Case study: a minibinder for a TPM domain-containing protein

The target is a TPM domain-containing protein from Candidatus Liptonbacteria; the sequence shown may be one domain of it.

Target sequence: MSPRGIFTEGARREIAQAIGAAERNTSGEIRVMVRARCDADLTGKVYDQAVREFERQGMTKTRDKTGVLILLVWEERKFAIVGDTGIHAKLGDDYWASRAEELKSYFAAGDYVRGLTAVVENVGRELAKHFPRKADDRDELPDAPIVEDNR

Starting binder, 85 residues: MEIEELIKEIIELLEKEKPPNPYEVYVFSMDIDDPDFLTGYSEETDEKAKELAKAMKKEGYSLEEIYKILFKVFKKGRELWEKRQ

Backbone model:
């Protein structure tokens, strides 16, 4: 089963709407990326792919270091959570452990889209507490999740 | 005990290893029964972290408990490395 079969256009729209809603009240940036495979030179190296995507998407460019990326690499059966230094300093270790366990539980039930939206909603609420959106803020990054079905 | 010894060994490795990124990156298996945990440190350090996760699972720790311990171990190791700089 390919990620496009699970992450239909409707599913991608649902995730994008969750991201937009989560970002409404925060200056933080949340992105979800679902890929079939790593880049050809990074096959089997999901850690390196996550680093590349975090930087490629410009997520290190936020003012308060509040970028969060969730990357799913379907054929590797792995996912990554990447948090910049600003958000990590506020949320601590137990928070990310709980988010990782939550995602795995949804994925085990086959509820991939719901797991992603649930974690996005949770991260968004925590970002809003620590990094509230100011009147002159604007999105610093594209809102929509990226789904790539590459070899 | 094996868990405490593995924790000590991982911290000793981390004290000597420069953190791979200023931001936090963690990789997990999608499979509920696989506690795999990758951090971008050395291959030896990642193998020890995998051994710790497996040992904890064998002792009946929940997945959430395993990840909480792993995150604390890596945080402690990073703090010790930074103090040595």
């Amino acid at each position: 089963m390919s990620p496009r079969g699970i992450f239909t256009e409707g599913a991608r729209r649902e995730i994008a709407q969750a991201i937009g809603a989560a970002e409404r009240n925060t200056s933080g940036e949340i992105r979800v990326m679902v890929r079939a495979r790593c880049d050809a030179d990074l096959t089997g190296k999901v850690y390196d792919q996550a680093v590349r995507e975090f930087e490629r998407q410009g997520m290190t460019k936020t003012r308060d270091k509040t970028g969060v990326l969730i990357l799913l690499v379907w054929e590797e059966r792995k996912f990554a959570i990447v948090g910049d230094t600003g958000i990590h300093a506020k949320l601590g270790d137990d928070y990310w452990a709980s988010r990782a366990e939550e995602l795995k539980s949804y994925f085990a039930a086959g509820d991939y889209v719901r797991g992603l939206t649930a974690v996005v909603e949770n991260v968004g609420r925590e970002l809003a507490k620590h990094f509230p959106r100011k009147a002159d803020d604007r999105d610093e990054l594209p809102d929509a999740p990226i789904v790539e079905d590459n070899r | 005990m094996e868990i405490e010894e593995l924790i000590k060994e991982i911290i000793e490795l981390l004290e000597k290893e420069k953190p791979p990124n200023p931001y936090e990156v963690y990789v997990f298996s999608m499979d509920i029964d696989d506690p795999d945990f990758l951090t971008g440190y050395s291959e030896e350090t990642d193998e020890k972290a995998k051994e710790l996760a497996k040992a904890m699972k064998k002792e009946g720790y929940s997945l959430e408990e395993i990840y909480k311990i792993l995150f604390k171990v890596f945080k402690k190791g990073r703090e010790l490395w930074e103090k040595r700089q």

Everything said here about structure and binding, outcomes included, is computed rather than measured.

The first variant carries three substitutions in the binder: S29K, M30D and L63D. In the starting design, which serves as the first reference, S29 ends an edge strand and its backbone hydrogen-bonds to the target's K104. M30, just beyond it, pairs backbone to backbone with R77 and buries its side chain among L72, W74, R77, K78, F107 and Y112. L63, on the binder's last helix, rests on E101 and K104. Curator note: with S29K, M30D and L63D in place, the binder is predicted to bind far worse, and the reference stands. The model cannot settle on a reliable placement for this variant, so no new contacts can be read. A likely factor is charge: two acids replace greasy side chains, one of them in a largely apolar pocket, while a lysine arrives beside K104.

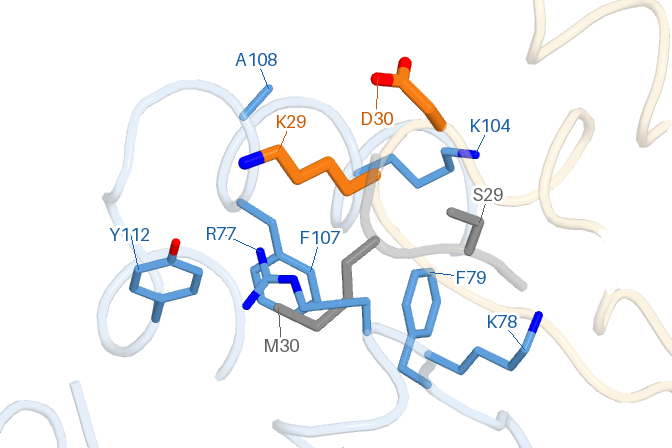
M30D and S29K near the target's R77, K78, F79, K104, F107, A108 and Y112, with the variant laid onto the earlier design's pose; old side chains are gray, new ones orange and target residues blue. Each close-up shows one of several predicted models, with close polar atoms joined by dashes; only those that persist from model to model count as bonds in the text.

The next variant returns to the reference and makes V25F, Y26W and S29V, all on the edge strand. V25 touches the target's Y47 and V82, Y26 pairs through its backbone with I81, and S29 has its backbone bond to K104. Here is what the three substitutions do to this binder: they are predicted to lower affinity greatly, so none is kept. The whole pose shifts. W26 now pairs with G83 instead of I81, and F28 with I81 instead of F79. F25 reaches V51, F54 and T60, while V29 loses the bond to K104 and lies on V46, Y47 and A80. Probably the larger aromatic side chains do not fit the original strand placement.

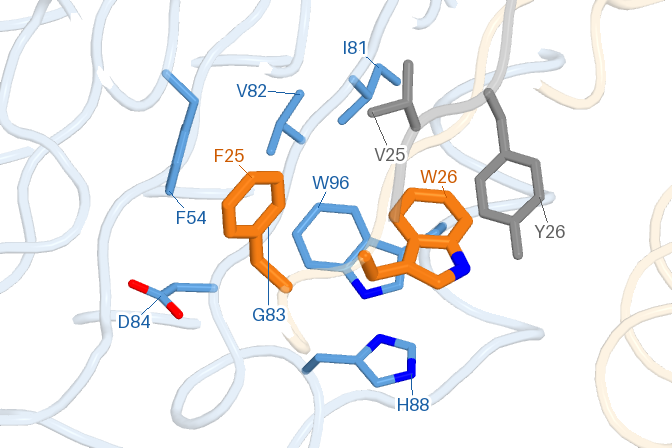
V25F and Y26W near the target's F54, I81, V82, G83, D84, H88 and W96, with the old binder laid onto the new pose.

Another variant of the same reference combines V25I and M30A with two helix substitutions, F71R and K72E. F71 covers the target's D93, W96 and A97, and K72 forms a salt bridge with D94. The predicted call is a large reduction in binding, and the reference is unchanged. I25 keeps its neighbors and adds V51. A30 keeps the backbone pairing with R77 but touches only R77 and F107. R71 gains a salt bridge with D93, whereas E72 has no steady partner. The likely costs are the emptied pocket at position 30 and an acid placed near the target's acidic D93 and D94, though the variant cannot separate them.

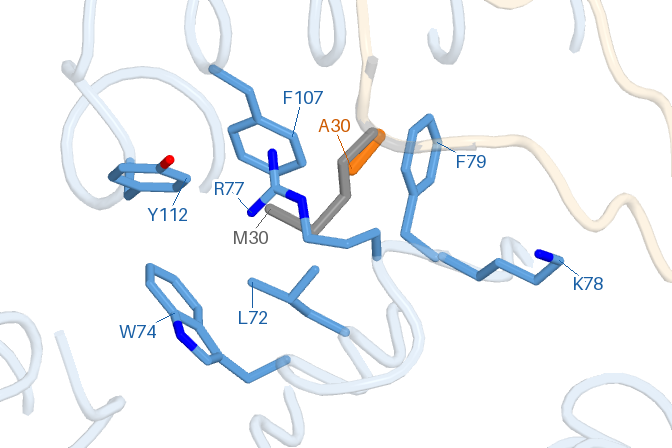
M30A near the target's L72, W74, R77, K78, F79, F107 and Y112.

Y26L, M30V and K68R are tested next, again on the starting design. K68 sits on the last helix against D94 and A97; Y26 and M30 have the roles already described. With these substitutions in place, the binder appears, by prediction, to underperform the reference by a wide margin, and they are dropped. L26 loses its backbone pairing and has only slight contact with I81. V30 also loses its pairing and grazes R77, K78, F79 and K104. R68 gains a salt bridge with D94. That added charge pair evidently does not make up for the weakened strand, which is the probable source of the loss.

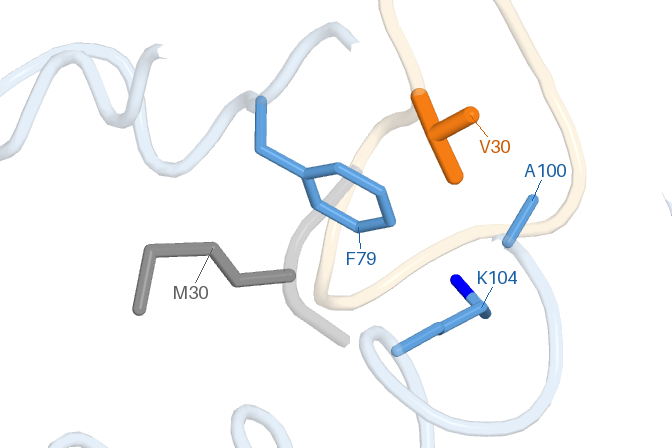
M30V near the target's F79, A100 and K104, with the old binder laid onto the new pose.

The following variant makes E24I, D31E, I32P and F71V. E24 pairs with G83 through its backbone and lies against H88. D31, in the loop after the strand, has a backbone bond to K104; I32 touches K104 and A108; F71 covers D93, W96 and A97. Under these four substitutions, the interface is predicted to become stronger, by a plain margin, and all four are carried forward as the new reference. I24 keeps both of E24's contacts, and E31 adds a salt bridge with R77. P32 touches only A108, V71 has slight contact with D93 and A97, and E64 loses a hydrogen bond to S98. The opposite charges of E31 and R77 offer one plausible reason, but the four changes are not separated.

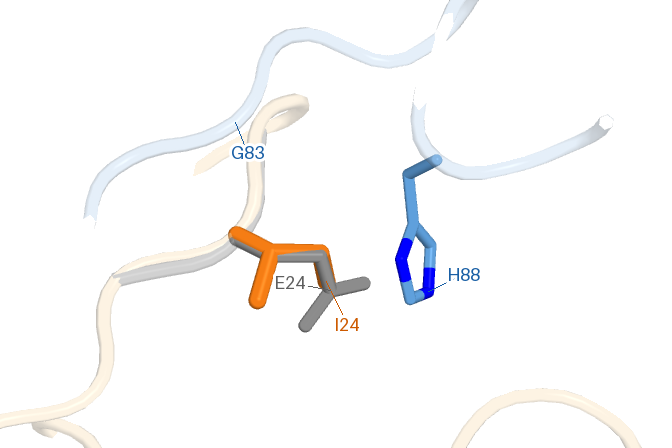
E24I near the target's G83 and H88.

From this reference, a variant makes E17N, I24F, E31D and L63P. E17 lies in a loop with no steady target contact. I24 and E31 have the roles just described, and L63 now rests on K104 alone. The four together: call, worse, as a prediction of plain size, and the reference is retained. N17 still touches nothing on the target. F24 keeps the backbone pairing and H88 and adds T85. D31 keeps its backbone bond to K104 but loses the salt bridge with R77, perhaps because its side chain is shorter. P63 has only slight contact with E101.

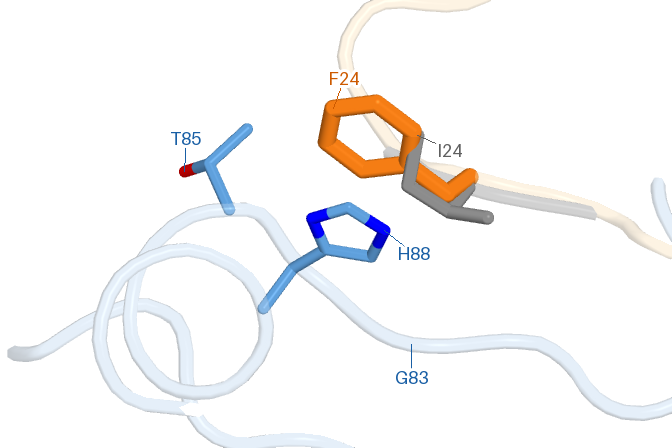
I24F near the target's G83, T85 and H88.

N21S, Y26V and F28I come next. N21, in the loop before the strand, hydrogen-bonds to the target's Y47. Y26 pairs with I81 and rests on W96. F28 pairs with F79 and covers F79, I81 and A100. Curator note: with N21S, Y26V and F28I in place, the binder plausibly binds the target better, by a plain predicted margin, and all three join the reference. S21 keeps the bond to Y47 and touches V51. V26 keeps its pairing and W96 and adds A100. I28 keeps its pairing, F79 and A100, and trades I81 for K104. Compact, branched apolar side chains seem to suit this strand, although a salt bridge between D36 and K78 disappears.

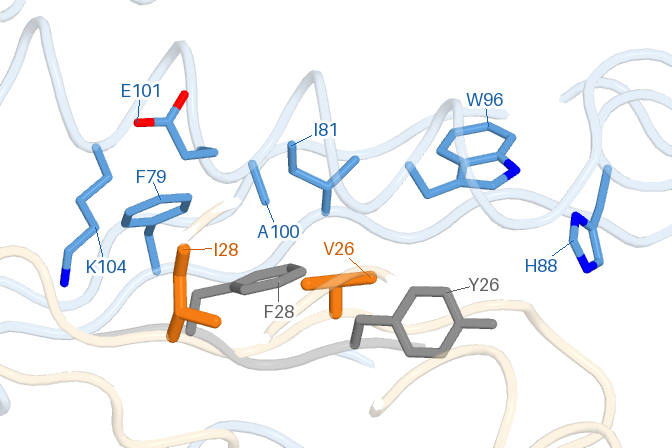
F28I and Y26V near the target's F79, I81, H88, W96, A100, E101 and K104.

On the updated reference, a variant makes S29V, E31K, D34W and K68L. S29, E31 and D34 each have a backbone bond to K104, and E31 also has its salt bridge with R77. K68 lies against D94 and A97. Here is what the set does to this binder: it is predicted to lower affinity greatly, and it is set aside. V29 keeps its backbone bond and touches K78. K31 only grazes R77, W34 has no steady contact, and L68 lies on D93 and D94. Like charges at K31 and R77 are a probable part of the problem, as is a neutral side chain facing two acids.

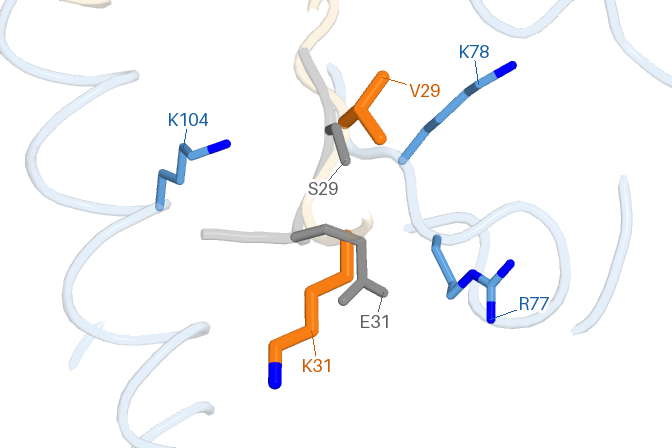
S29V and E31K near the target's R77, K78 and K104.

Another variant makes P20G, V26A and P32N. P20, in the loop before the strand, touches Y47; V26 pairs with I81 and covers W96 and A100; P32 touches A108. The predicted call is a large reduction in binding, so the reference remains. G20 only brushes Y47. A26 keeps the pairing with I81 but no longer reaches W96 or A100. N32 gains a backbone bond to K104 while E31 loses its own. The simplest inference is lost apolar contact, as all three new side chains are smaller or more polar.

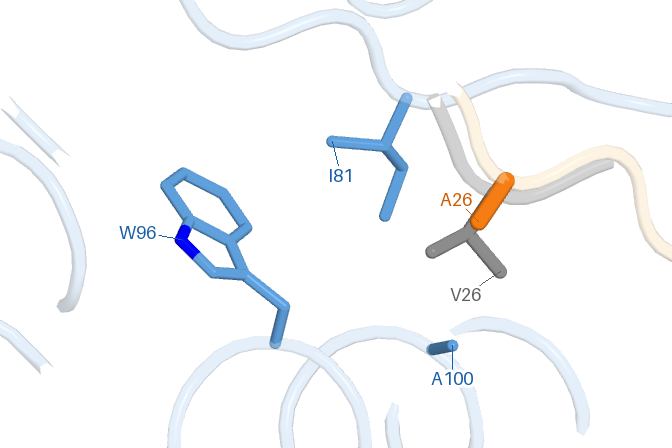
V26A near the target's I81, W96 and A100.

The reference next receives V25I, L38F, E64Q and Y67F. V25 touches Y47 and V82, and L38, in a loop, touches K78. On the last helix, E64 hydrogen-bonds to S98 but lies close to the like-charged E101, and Y67 covers A97, E101 and K104 with a hydrogen bond to K104. With all four in place, the binder appears to match the reference in the predictions, and the changes are not carried forward. I25 and F38 keep the same neighbors. Q64 loses S98 but removes the like charge beside E101, and F67 loses its bond to K104 and its contact with A97. Small gains and losses may cancel.

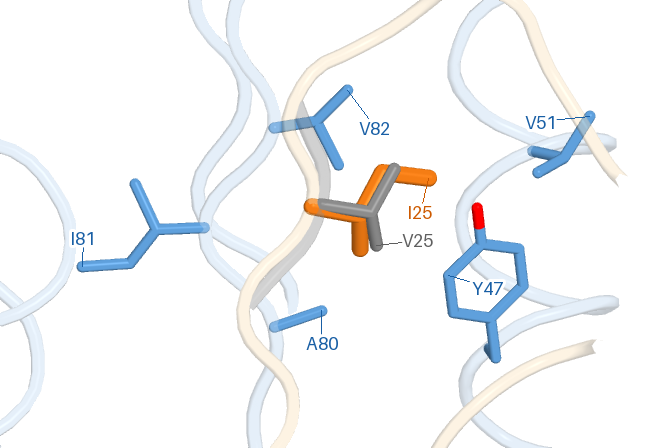
V25I near the target's Y47, V51, A80, I81 and V82.

V26T, S29N and M30Q put more polar side chains at two apolar positions and a larger polar one at position 29. The old residues cover W96 and A100, bond to K104, and fill the pocket around L72 and W74, respectively. Under these substitutions, the interface is predicted to become plainly weaker, and the reference is kept. T26 keeps its pairing with I81 but loses W96 and A100. N29 keeps the backbone bond and touches K78. Q30 keeps its pairing and gains a hydrogen bond to Y112, yet loses L72 and W74. Polar groups probably repay less here than the apolar contact they replace.

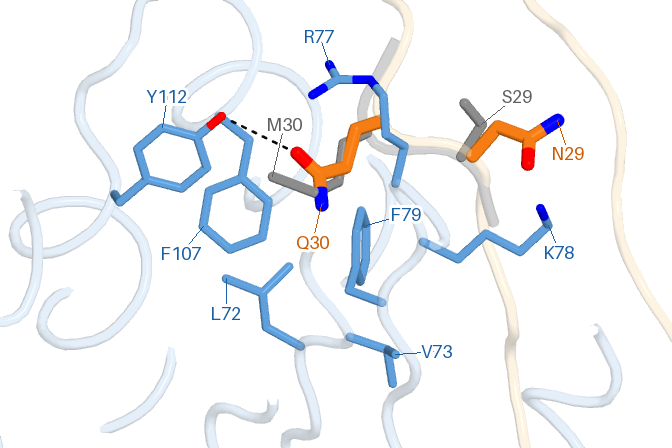
M30Q and S29N near the target's L72, V73, R77, K78, F79, F107 and Y112.

I28K, T39F and K75R are then tried on the reference. I28 pairs with F79 and covers F79, A100 and K104. T39, in a loop, grazes Y47. K75, near the end of the last helix, forms a salt bridge with D93. The three together: call, much worse, as predicted, and none is kept. K28 holds every listed contact and adds a salt bridge with E101; F39 still only grazes Y47; R75 keeps its salt bridge. The direct contacts therefore do not explain the size of the loss, though a lysine beside K104 may be unfavorable.

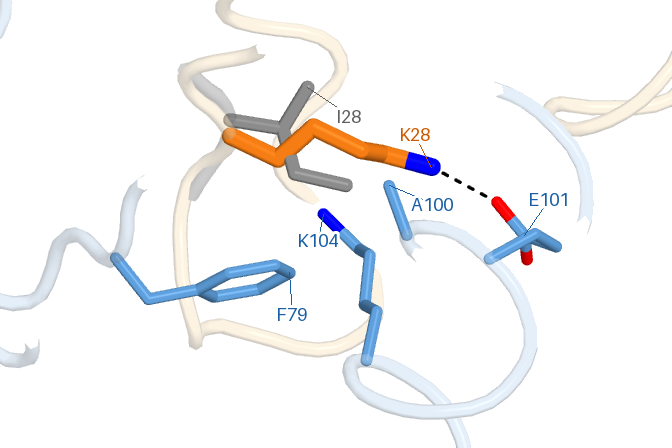
I28K near the target's F79, A100, E101 and K104.

The next variant makes I28F, M30D and D34A, with D34 contributing its backbone bond to K104. Curator note: with these substitutions in place, the binder plausibly binds the target far worse, and the reference holds. F28 keeps its pairing and spreads onto A80, L103 and F107. D30 forms a salt bridge with R77 and a hydrogen bond to Y112, but loses the backbone pairing and the contacts with L72 and W74. A34 keeps its backbone bond. E31 gives up its own salt bridge with R77, so the new charge pair seems to replace one already present.

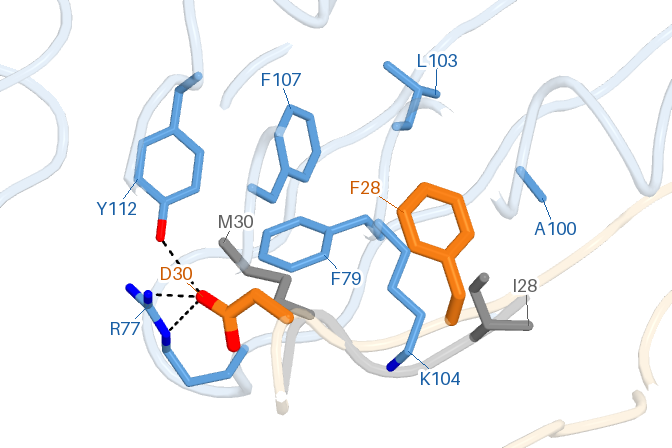
M30D and I28F near the target's R77, F79, A100, L103, K104, F107 and Y112.

I24Y, V26M, T39L and K72F follow. I24 pairs with G83 and covers G83, H88 and W96, while K72 has its salt bridge with D94. Here is what the four do to this binder: affinity is predicted to fall greatly, and the reference is unchanged. Y24 keeps the pairing and adds D93, M26 adds A97, and L39 still grazes Y47. F72 has no steady target contact. Losing the K72 charge pair is one plausible cost; the strand contacts themselves look well preserved.

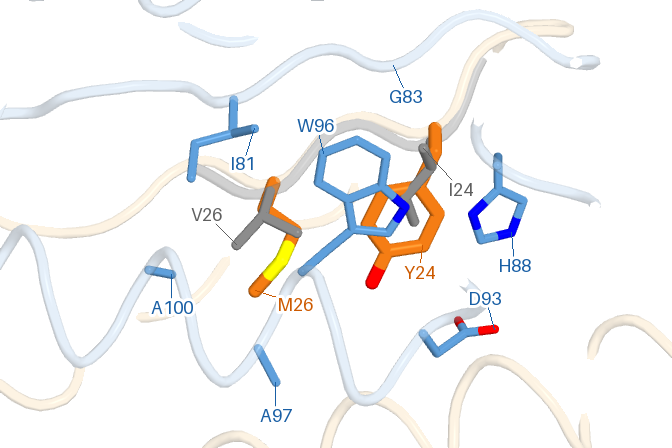
I24Y and V26M near the target's I81, G83, H88, D93, W96, A97 and A100.

G40P, L63N and E64L alter a loop and the last helix. G40 has slight contact with Y47 and D48, L63 rests on K104, and E64 bonds to S98. The predicted call is a large reduction in binding, and the reference stays. P40 gains firmer contact with Y47, N63 only grazes E101 and K104, and L64 loses its hydrogen bond while adding A97. V26 also loses W96 and A100. Weaker apolar contact at position 63 and on the strand is a likely contributor.

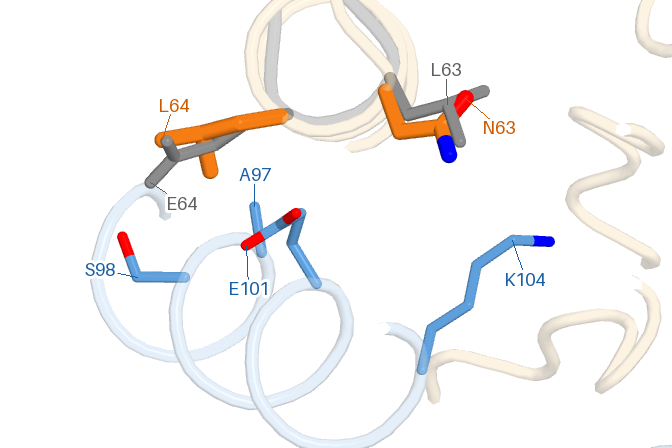
E64L and L63N near the target's A97, S98, E101 and K104.

A further variant makes M30F, E31D, L38G and E64N. With them in place, the binder appears, by prediction, to underperform the reference by a wide margin, and they are dropped. F30 keeps every contact of M30 and adds F79, so contacts at that position do not explain the loss. D31 loses both the salt bridge with R77 and the bond to K104, G38 merely grazes K78, and N64 exchanges S98 for a hydrogen bond to E101. The weaker links at positions 31 and 38 are the more probable causes.

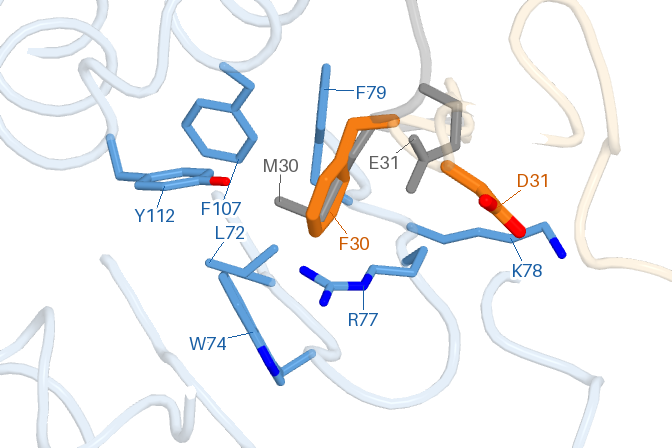
M30F and E31D near the target's L72, W74, R77, K78, F79, F107 and Y112.

I24L, V27I, G40F and L63A are also tested on the reference; V27 covers V46, Y47 and A80. Under these substitutions, the interface is predicted to become much weaker, and the reference is retained. L24 keeps its pairing, H88 and W96. I27 exchanges A80 for K78, F40 has no steady contact, and A63 only grazes E101. V26 loses W96 and A100, and S29 loses its bond to K104. The smaller side chain at 63 may contribute, but the contacts do not show why the strand loosens.

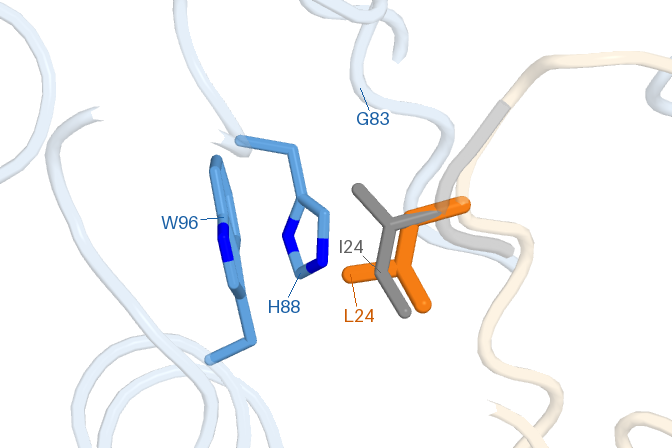
I24L near the target's G83, H88 and W96.

The reference that gained N21S, Y26V and F28I is thus the overall best. It also carries E24I, D31E, I32P and F71V, and is predicted to be far better than the starting design, with a confidently modelled interface.

Final binder: MEIEELIKEIIELLEKEKPPSPYIVVVISMEPDDPDFLTGYSEETDEKAKELAKAMKKEGYSLEEIYKILVKVFKKGRELWEKRQ

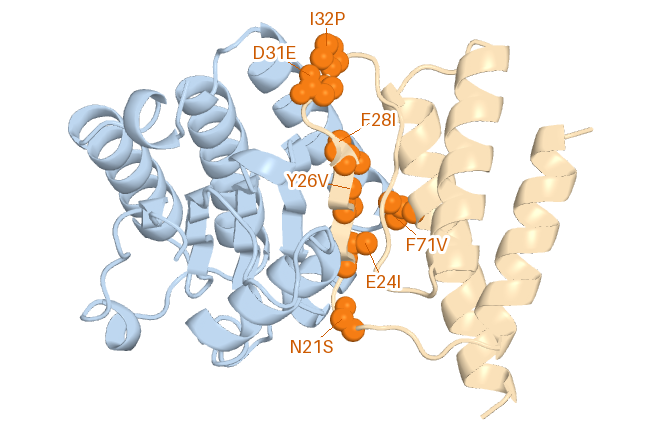
The whole final complex, with the target pale blue, the binder pale orange and the side chains that differ from the start shown as orange spheres.

What this target wants, as far as the predictions show, is an edge strand paired with its residues 77 to 83 and a helix lying across its own helices. Binder positions 24, 26 and 28 carry the strand, and the predictions favor isoleucine, valine and isoleucine there. Larger, smaller or more polar replacements all occur in weaker variants, though never alone. Position 25 accepts valine or isoleucine. Position 30 favors methionine: alanine, valine, glutamine and aspartate all give up apolar contact in the pocket, while phenylalanine keeps it and its case remains open. At 31, glutamate suits R77; aspartate and lysine appear only in weaker variants. On the helix, leucine at 63 and lysines at 68, 72 and 75 are favored, the lysines facing D93 and D94. Positions 64 and 67 seem more forgiving, since glutamine and phenylalanine there accompany an unchanged prediction. What to avoid is acid near D93 and D94, added positive charge near R77 and K104, and trading buried apolar contact for a single new polar bond. Because substitutions were always combined, these remain preferences, not proofs.